# Antibody mutations at the surface of a DUF2288 protein

The target is a DUF2288 domain-containing protein from Gammaproteobacteria: MNDTAAELRARLNAETGPISWPELERHFARGVVVHVAPELDLVEVAARMVEDDRDSISAWMDAGQLGPATDAQARDWQTRRPDFWAVVAAPWVVIQEKSAG

The starting binder is an antibody Fv: VH: QVQLVESGGGVVRPGRSLRLSCAASGFTFSDYRMNWVRQAPGKGLEWVAYILPSESFKYYRDSVKGRFTISRDDSKNTLYLQMNSLRTEDTAVYYCARIPNIFAAGPDDEWGMDVWGLGTTVTVSS VL: DIVMTQSPLSLSVTPGEPASISCRSSQSLLLLTGYNLLDWYLQKPGHSPQLLIYLASRRASGVPDRFSGSGSGTEYTLKISRVEAEDVGVYYCMQDFDIPFTFGQGTKLEIK

Here is the predicted structure of the unmutated complex.
Amino acid sequence: MNDTAAELRARLNAETGPISWPELERHFARGVVVHVAPELDLVEVAARMVEDDRDSISAWMDAGQLGPATDAQARDWQTRRPDFWAVVAAPWVVIQEKSAG
Amino acid sequence: QVQLVESGGGVVRPGRSLRLSCAASGFTFSDYRMNWVRQAPGKGLEWVAYILPSESFKYYRDSVKGRFTISRDDSKNTLYLQMNSLRTEDTAVYYCARIPNIFAAGPDDEWGMDVWGLGTTVTVSS
Amino acid sequence: DIVMTQSPLSLSVTPGEPASISCRSSQSLLLLTGYNLLDWYLQKPGHSPQLLIYLASRRASGVPDRFSGSGSGTEYTLKISRVEAEDVGVYYCMQDFDIPFTFGQGTKLEIK
Repeated sequence: MNDTAAELRARLNAETGPISWPELERHFARGVVVHVAPELDLVEVAARMVEDDRDSISAWMDAGQLGPATDAQARDWQTRRPDFWAVVAAPWVVIQEKSAG
Repeated sequence: QVQLVESGGGVVRPGRSLRLSCAASGFTFSDYRMNWVRQAPGKGLEWVAYILPSESFKYYRDSVKGRFTISRDDSKNTLYLQMNSLRTEDTAVYYCARIPNIFAAGPDDEWGMDVWGLGTTVTVSS
Repeated sequence: DIVMTQSPLSLSVTPGEPASISCRSSQSLLLLTGYNLLDWYLQKPGHSPQLLIYLASRRASGVPDRFSGSGSGTEYTLKISRVEAEDVGVYYCMQDFDIPFTFGQGTKLEIK
């Protein structure tokens, strides 16, 4: 199988880490935060973004499972202060709320 | 043609109010985050306020918090700065400037304040 | 607040000669995405500021290739390979990494 695809996912998994809302907010203010629904695999979504897999990205966006962070979401996060996982698919900061927040 | 035009400046005494407007044309205003930047006579540039494409997130320099309110009306393609309790140190030329929402514009867009208005002068003196 | 320090504050250059302006920030401007959030603006006499460089090194549309930006983290440089009369004005670096956004003090460039 393609070594490059597996290497990408391993790298993204290793680079996935926690982020707090105060740090995330600066990226949100610039419009570079992309949220991932809890039923998706954050690393796989980030990998598809790096691979420019437009069909997968469009399907997830149409289903409401992936999209730019909205003002409503940011207001909710500012109040609840959930924990997030984050990974970079430049220029995007791709995030997912940790379960049982 | 992309354009920003400020208005509403004037000469006022300390403690008074002014409302600045910035009329936008030639681009999709709702795709842009907006700044106010000021420049006191003979001085450098100073950032004042910043607003996201919605009115839910507004940011101010500390010296104007509680006195100034940034707002926007996307149906009129207009940015505003309401300046209350004006002080002599608020005397400056006020510029509006746009900055792209990177998601809407894409990563190849210019990430800085690529279009500025001509400025409007505010003078606060007794 | 992130303090932006420019050097020199004034520069007098013979046309055709190079110029170099440095900008230092009190904190790193490197986003976790790998981008350095440092812009350069030029304000020509009697005019509004105009964007020259964004993301430390990318030229804005319409900016001649004699302008170049470099640097990362806390140290950044704007270079003009051959200064022309139209380059006269005040140059500002600016960070939009963290609120409040802040400018350097400015560098006035004049022709000898």

The site includes helical residues E25 to R30, loop residues G31 and V32, a helix bearing D71 and R75, and a hydrophobic patch around P91 and W92. Binder residues are marked HC (heavy chain) or LC (light chain) and numbered sequentially along each chain; unmarked residues are the target's. Every structure and effect described here is computed rather than measured.

## Step 1: HC S56Y

Q: HC S56 touches D71 and hydrogen-bonds to R75. How does tyrosine affect the predicted favourability of binding?

A: It goes up, and this becomes the working design. The ring rests against R75, apparently more than replacing the hydrogen bond.

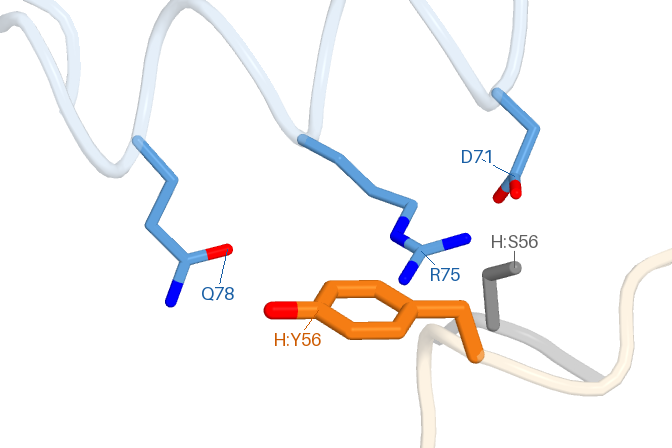
HC S56Y near D71, R75 and Q78, with the old side chain gray, the new one orange and target residues blue. In every panel, a dashed line is a polar contact in that particular model; a bond that most other predictions lack is treated as absent in the text.

## Step 2: HC S54R and HC P100A

Q: HC S54 hydrogen-bonds to D71, and HC P100 grazes R30. Are arginine and alanine, respectively, likely to hurt the interaction?

A: Yes, the predicted harm is large. No reliable pose emerges, so contacts cannot explain it.

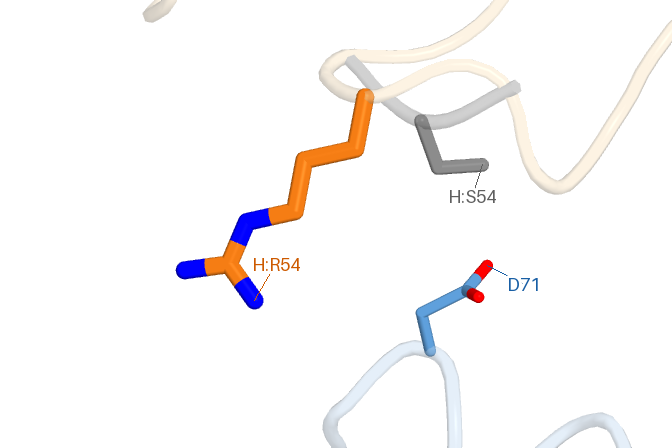
HC S54R beside D71, overlaid on the earlier design's pose.

## Step 3: HC Y59F

Q: HC Y59 hydrogen-bonds to E25. Does phenylalanine make the binder stickier?

A: No, it is predicted to be far less sticky. The pose is uncertain, but only the hydroxyl is removed, suggesting that its bond to E25 matters.

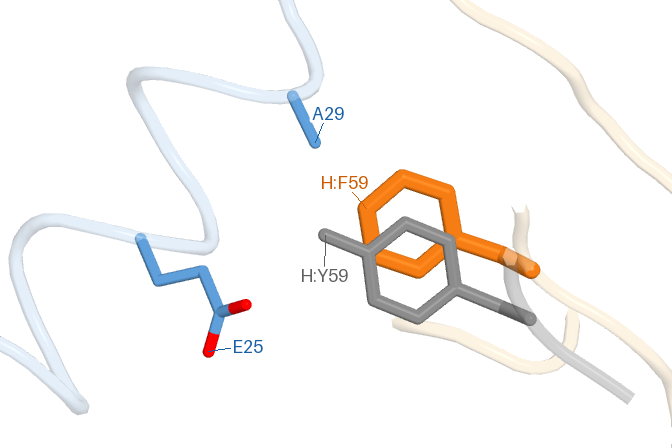
HC Y59F with E25 and A29.

## Step 4: LC L31Q and LC D98Q

Q: LC L31 lies against H27, and LC D98 forms a salt bridge with R26. How do two glutamines affect predicted binding?

A: It weakens. LC Q31 adds a hydrogen bond to H27, but LC Q98 only brushes R26, and HC I102 loses its backbone bond to R30. These losses may together outweigh the gains.

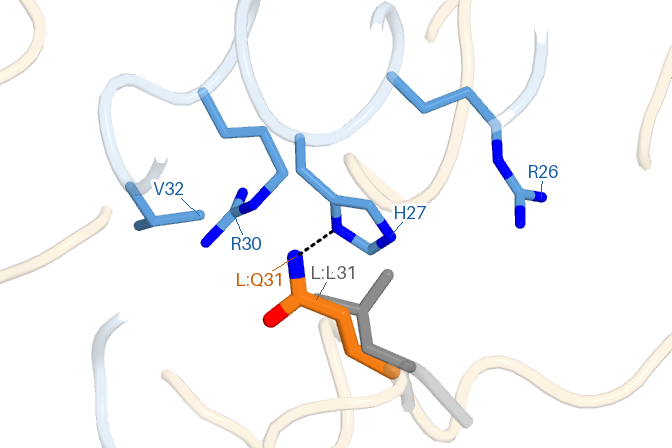
LC L31Q with R26, H27, R30 and V32.

## Step 5: HC Y56G and LC L31D

Q: HC Y56 rests on R75, and LC L31 on H27. Are glycine and aspartate likely to hurt the interaction?

A: No, they are predicted to help, and both join the working design. HC G56 hardly reaches R75, while LC D31 forms a salt bridge with R30. That pairing may offset the lost bridge between LC D98 and R26, though neither mutation is tested alone.

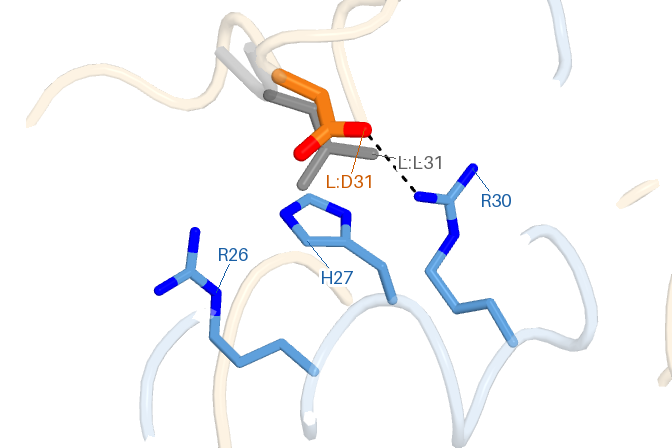
LC L31D with R26, H27 and R30.

## Step 6: HC F57Y and LC F97M

Q: HC F57 nestles against F28, D71, A74 and R75; LC F97 contacts R26 and bonds to it through its backbone. Do tyrosine and methionine make the binder stickier?

A: No, far less sticky in the prediction. HC Y57 keeps only F28 and A74, LC M97 nearly loses R26, and HC Y59 no longer bonds to E25. Either replacement may spoil a close fit.

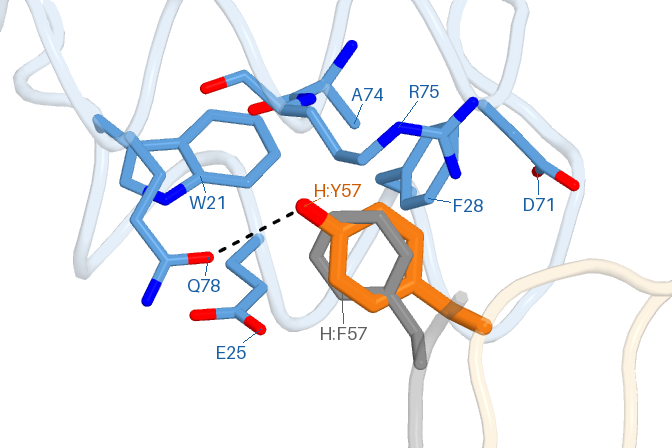
HC F57Y among residues including F28, D71, A74 and R75.

## Step 7: LC Y35F and LC D98R

Q: LC Y35 touches P91, and LC D98 touches R26. How do phenylalanine and arginine affect the computed favourability of binding?

A: It goes down. LC F35 retains P91, while LC R98 pairs with E23 but sits near the positive R26. Repulsion is a plausible cause, as is the missing hydroxyl.

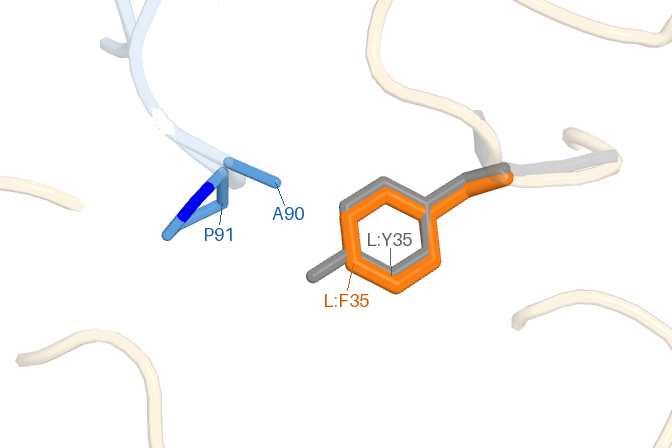
LC Y35F with A90 and P91.

## Step 8: HC F57H

Q: HC F57 contacts F28, D71, A74 and R75. Is histidine likely to hurt the interaction?

A: Yes, binding is expected to suffer. Histidine gains a hydrogen bond to D71 but loses R75, suggesting that this pocket prefers a larger, nonpolar ring.

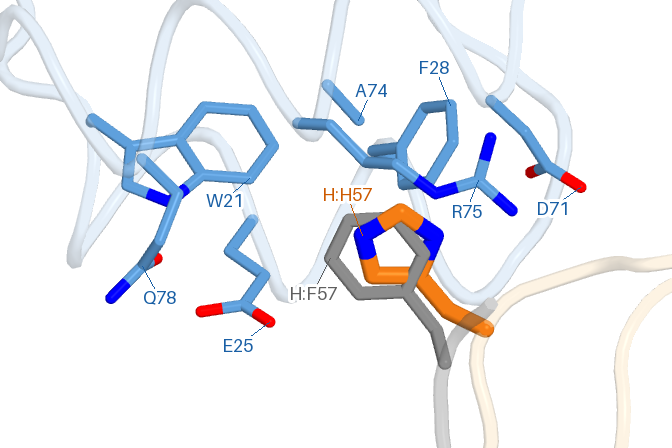
HC F57H among residues including F28, D71, A74 and R75.

## Step 9: HC D109S and LC T33N

Q: HC D109 has no lasting target contact, and LC T33 skims R30, V88, A90, P91 and V93. Do serine and asparagine make the binder stickier?

A: Yes, it is predicted to be far stickier, and both enter the working design. LC N33 hydrogen-bonds to the P91 backbone, while HC I102, HC W111 and LC D96 gain contacts with R30. The amide may anchor its loop, although HC S109, still without steady contact, could help indirectly.

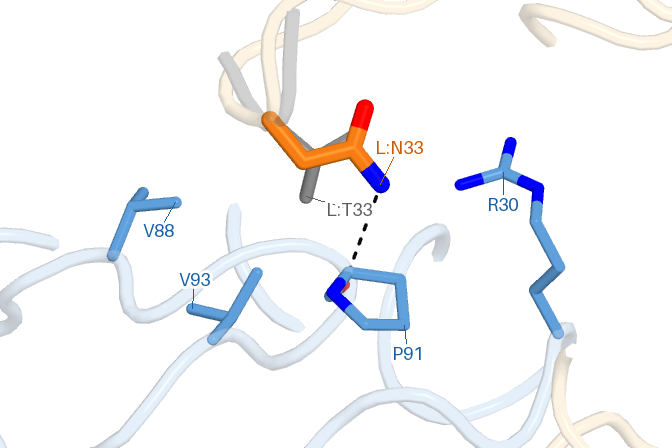
LC T33N with R30, V88, P91 and V93.

## Step 10: HC E55D and HC W111L

Q: HC E55 grazes R75, and HC W111 spans R30, V32 and P91. How do aspartate and leucine affect predicted affinity?

A: It falls sharply. HC D55 still grazes R75, but HC L111 loses steady contact, and the backbone bonds from HC I102 and HC F103 to R30 and G31 disappear. Tryptophan's bulk may brace this loop.

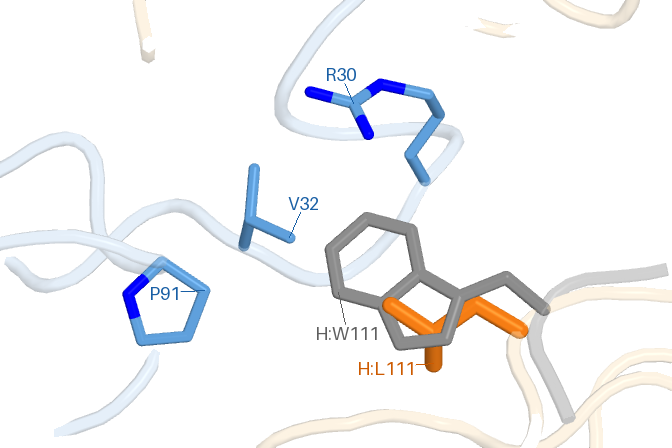
HC W111L with R30, V32 and P91.

## Step 11: LC N33T and LC Y35K

Q: LC N33 bonds to the backbone of P91, and LC Y35 leans on that proline. Are threonine and lysine likely to hurt the interaction?

A: Yes, predicted binding is much weaker. LC T33 touches V88 instead, and LC K35 scarcely meets P91. Loosening both holds on the proline probably explains the drop.

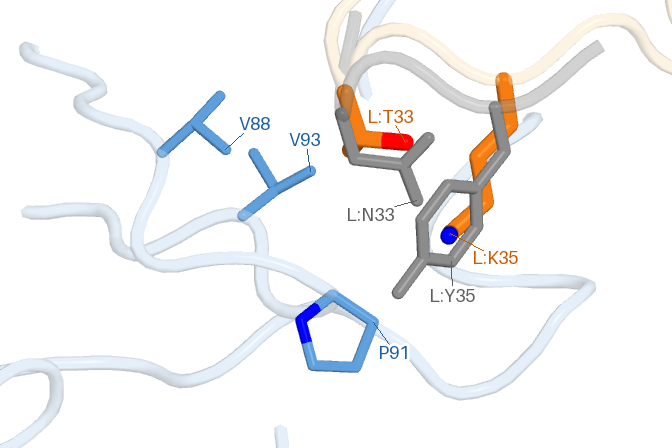
LC N33T and LC Y35K with V88, P91 and V93.

## Step 12: HC E55G

Q: HC E55 only brushes R75. Does glycine make the binder stickier?

A: No, it is modelled as about equally sticky, so the working design stays. Glycine makes no steady contact, while HC S54 gains a bond to D71. This tolerance hints that HC W111L drives the loss in step 10.

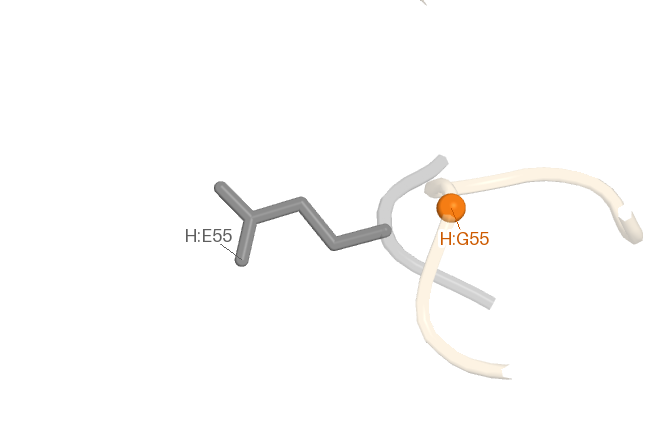
HC E55G, with no target residue close enough to draw.

## Step 13: HC R33Y

Q: HC R33 lies against R30. How does tyrosine affect the predicted favourability of binding?

A: It goes down. The ring touches both A29 and R30, and HC Y50 gains a bond to the A29 backbone, so the contacts do not explain the decline.

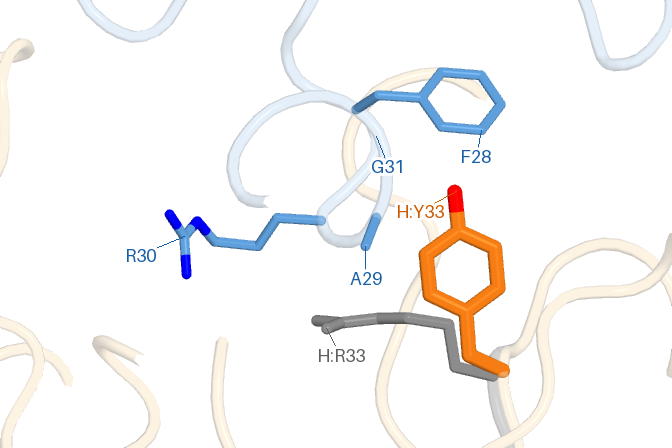
HC R33Y with F28, A29, R30 and G31.

## Step 14: HC R33D and LC D31L

Q: HC R33 touches R30, and LC D31 now forms salt bridges with R26 and R30. Are aspartate and leucine likely to hurt the interaction?

A: Yes, they are predicted to hurt it. HC D33 only skims A29 and R30, while LC L31 rests on R26 and H27. Losing both bridges probably contributes, even though LC D96 gains one with R30.

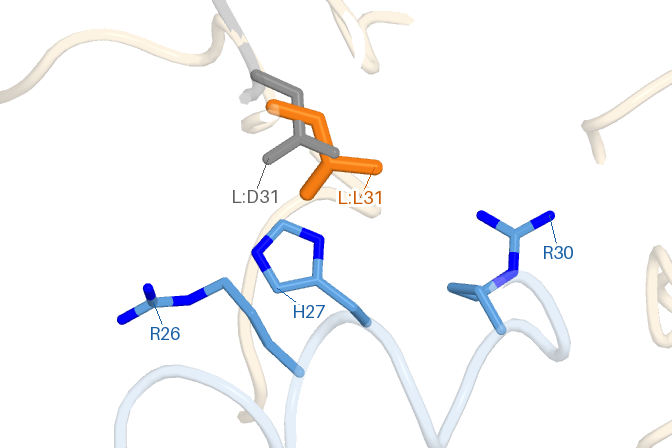
LC D31L with R26, H27 and R30.

## Step 15: HC I102P and LC D31L

Q: HC I102 bonds backbone to backbone with R30 and touches V32 and W92; LC D31 pairs with R26 and R30. Do proline and leucine make the binder stickier?

A: No, it is expected to be far less sticky. HC P102 touches G31, V32 and W92, but the R30 bond vanishes, as does that between HC F103 and G31. Proline, rigid and lacking an amide hydrogen, probably disrupts this pairing, while LC L31 again forfeits the salt bridges.

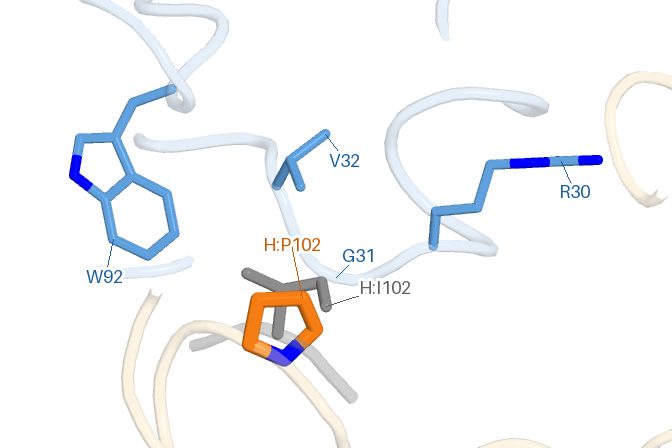
HC I102P with R30, G31, V32 and W92.

## Step 16: HC F103W and HC W111D

Q: HC F103 touches P68 and W92 and bonds to the G31 backbone; HC W111 covers R30, V32 and P91. How do tryptophan and aspartate affect computed affinity?

A: It drops steeply. HC W103 adds V34 and M61, and HC D111 pairs with R30, but HC I102 and LC D96 lose their backbone bonds to R30. A salt bridge seems a poor substitute for the broad ring, though either mutation could be responsible.

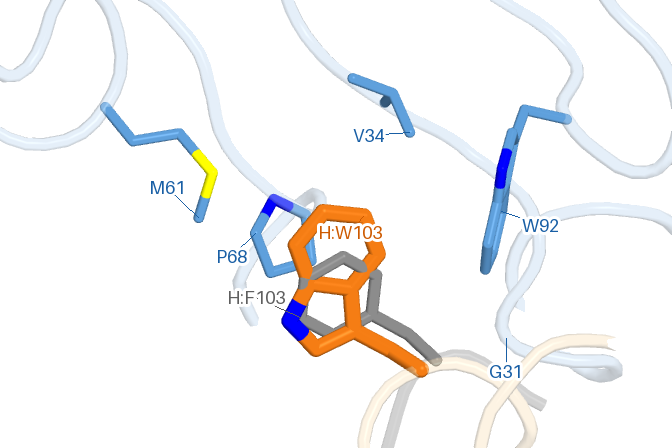
HC F103W with G31, V34, M61, P68 and W92.

## The resulting design

The best design comes from step 9 and carries HC S56G, HC D109S, LC L31D and LC T33N. It has a confidently modelled interface and is predicted to bind far better than the start.

Its sequence is: VH: QVQLVESGGGVVRPGRSLRLSCAASGFTFSDYRMNWVRQAPGKGLEWVAYILPSEGFKYYRDSVKGRFTISRDDSKNTLYLQMNSLRTEDTAVYYCARIPNIFAAGPDSEWGMDVWGLGTTVTVSS VL: DIVMTQSPLSLSVTPGEPASISCRSSQSLLDLNGYNLLDWYLQKPGHSPQLLIYLASRRASGVPDRFSGSGSGTEYTLKISRVEAEDVGVYYCMQDFDIPFTFGQGTKLEIK

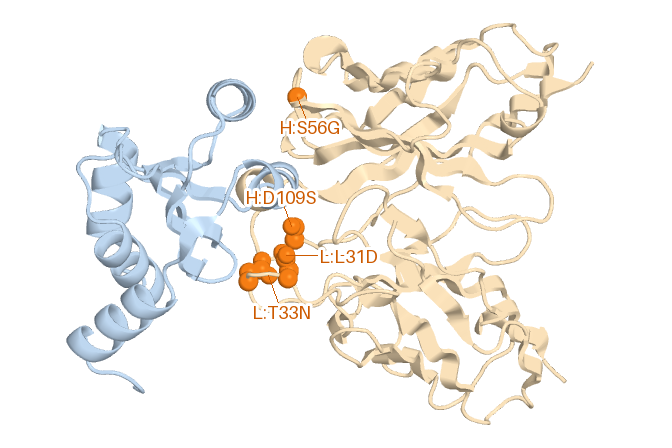
The final complex, with the target pale blue, the binder pale orange and side chains that differ from the start as orange spheres.

## What this target wants

The predictions favour an acidic side chain at LC 31, facing R26 and R30. Around P91, they favour asparagine at LC 33, tyrosine at LC 35 and tryptophan at HC 111. Hydrophobic HC I102 and HC F103 lie against W92 while their backbones pair with R30 and G31. The F28 pocket suits phenylalanine at HC 57, and E25 appears to need the hydroxyl of HC Y59. HC 55 and HC 56 tolerate glycine.

The predictions discourage polar rings at HC 57, proline at HC 102, smaller residues at HC 111, positive charge near R26 and replacing HC R33. Many of these preferences rest on paired mutations, so individual contributions remain inferences.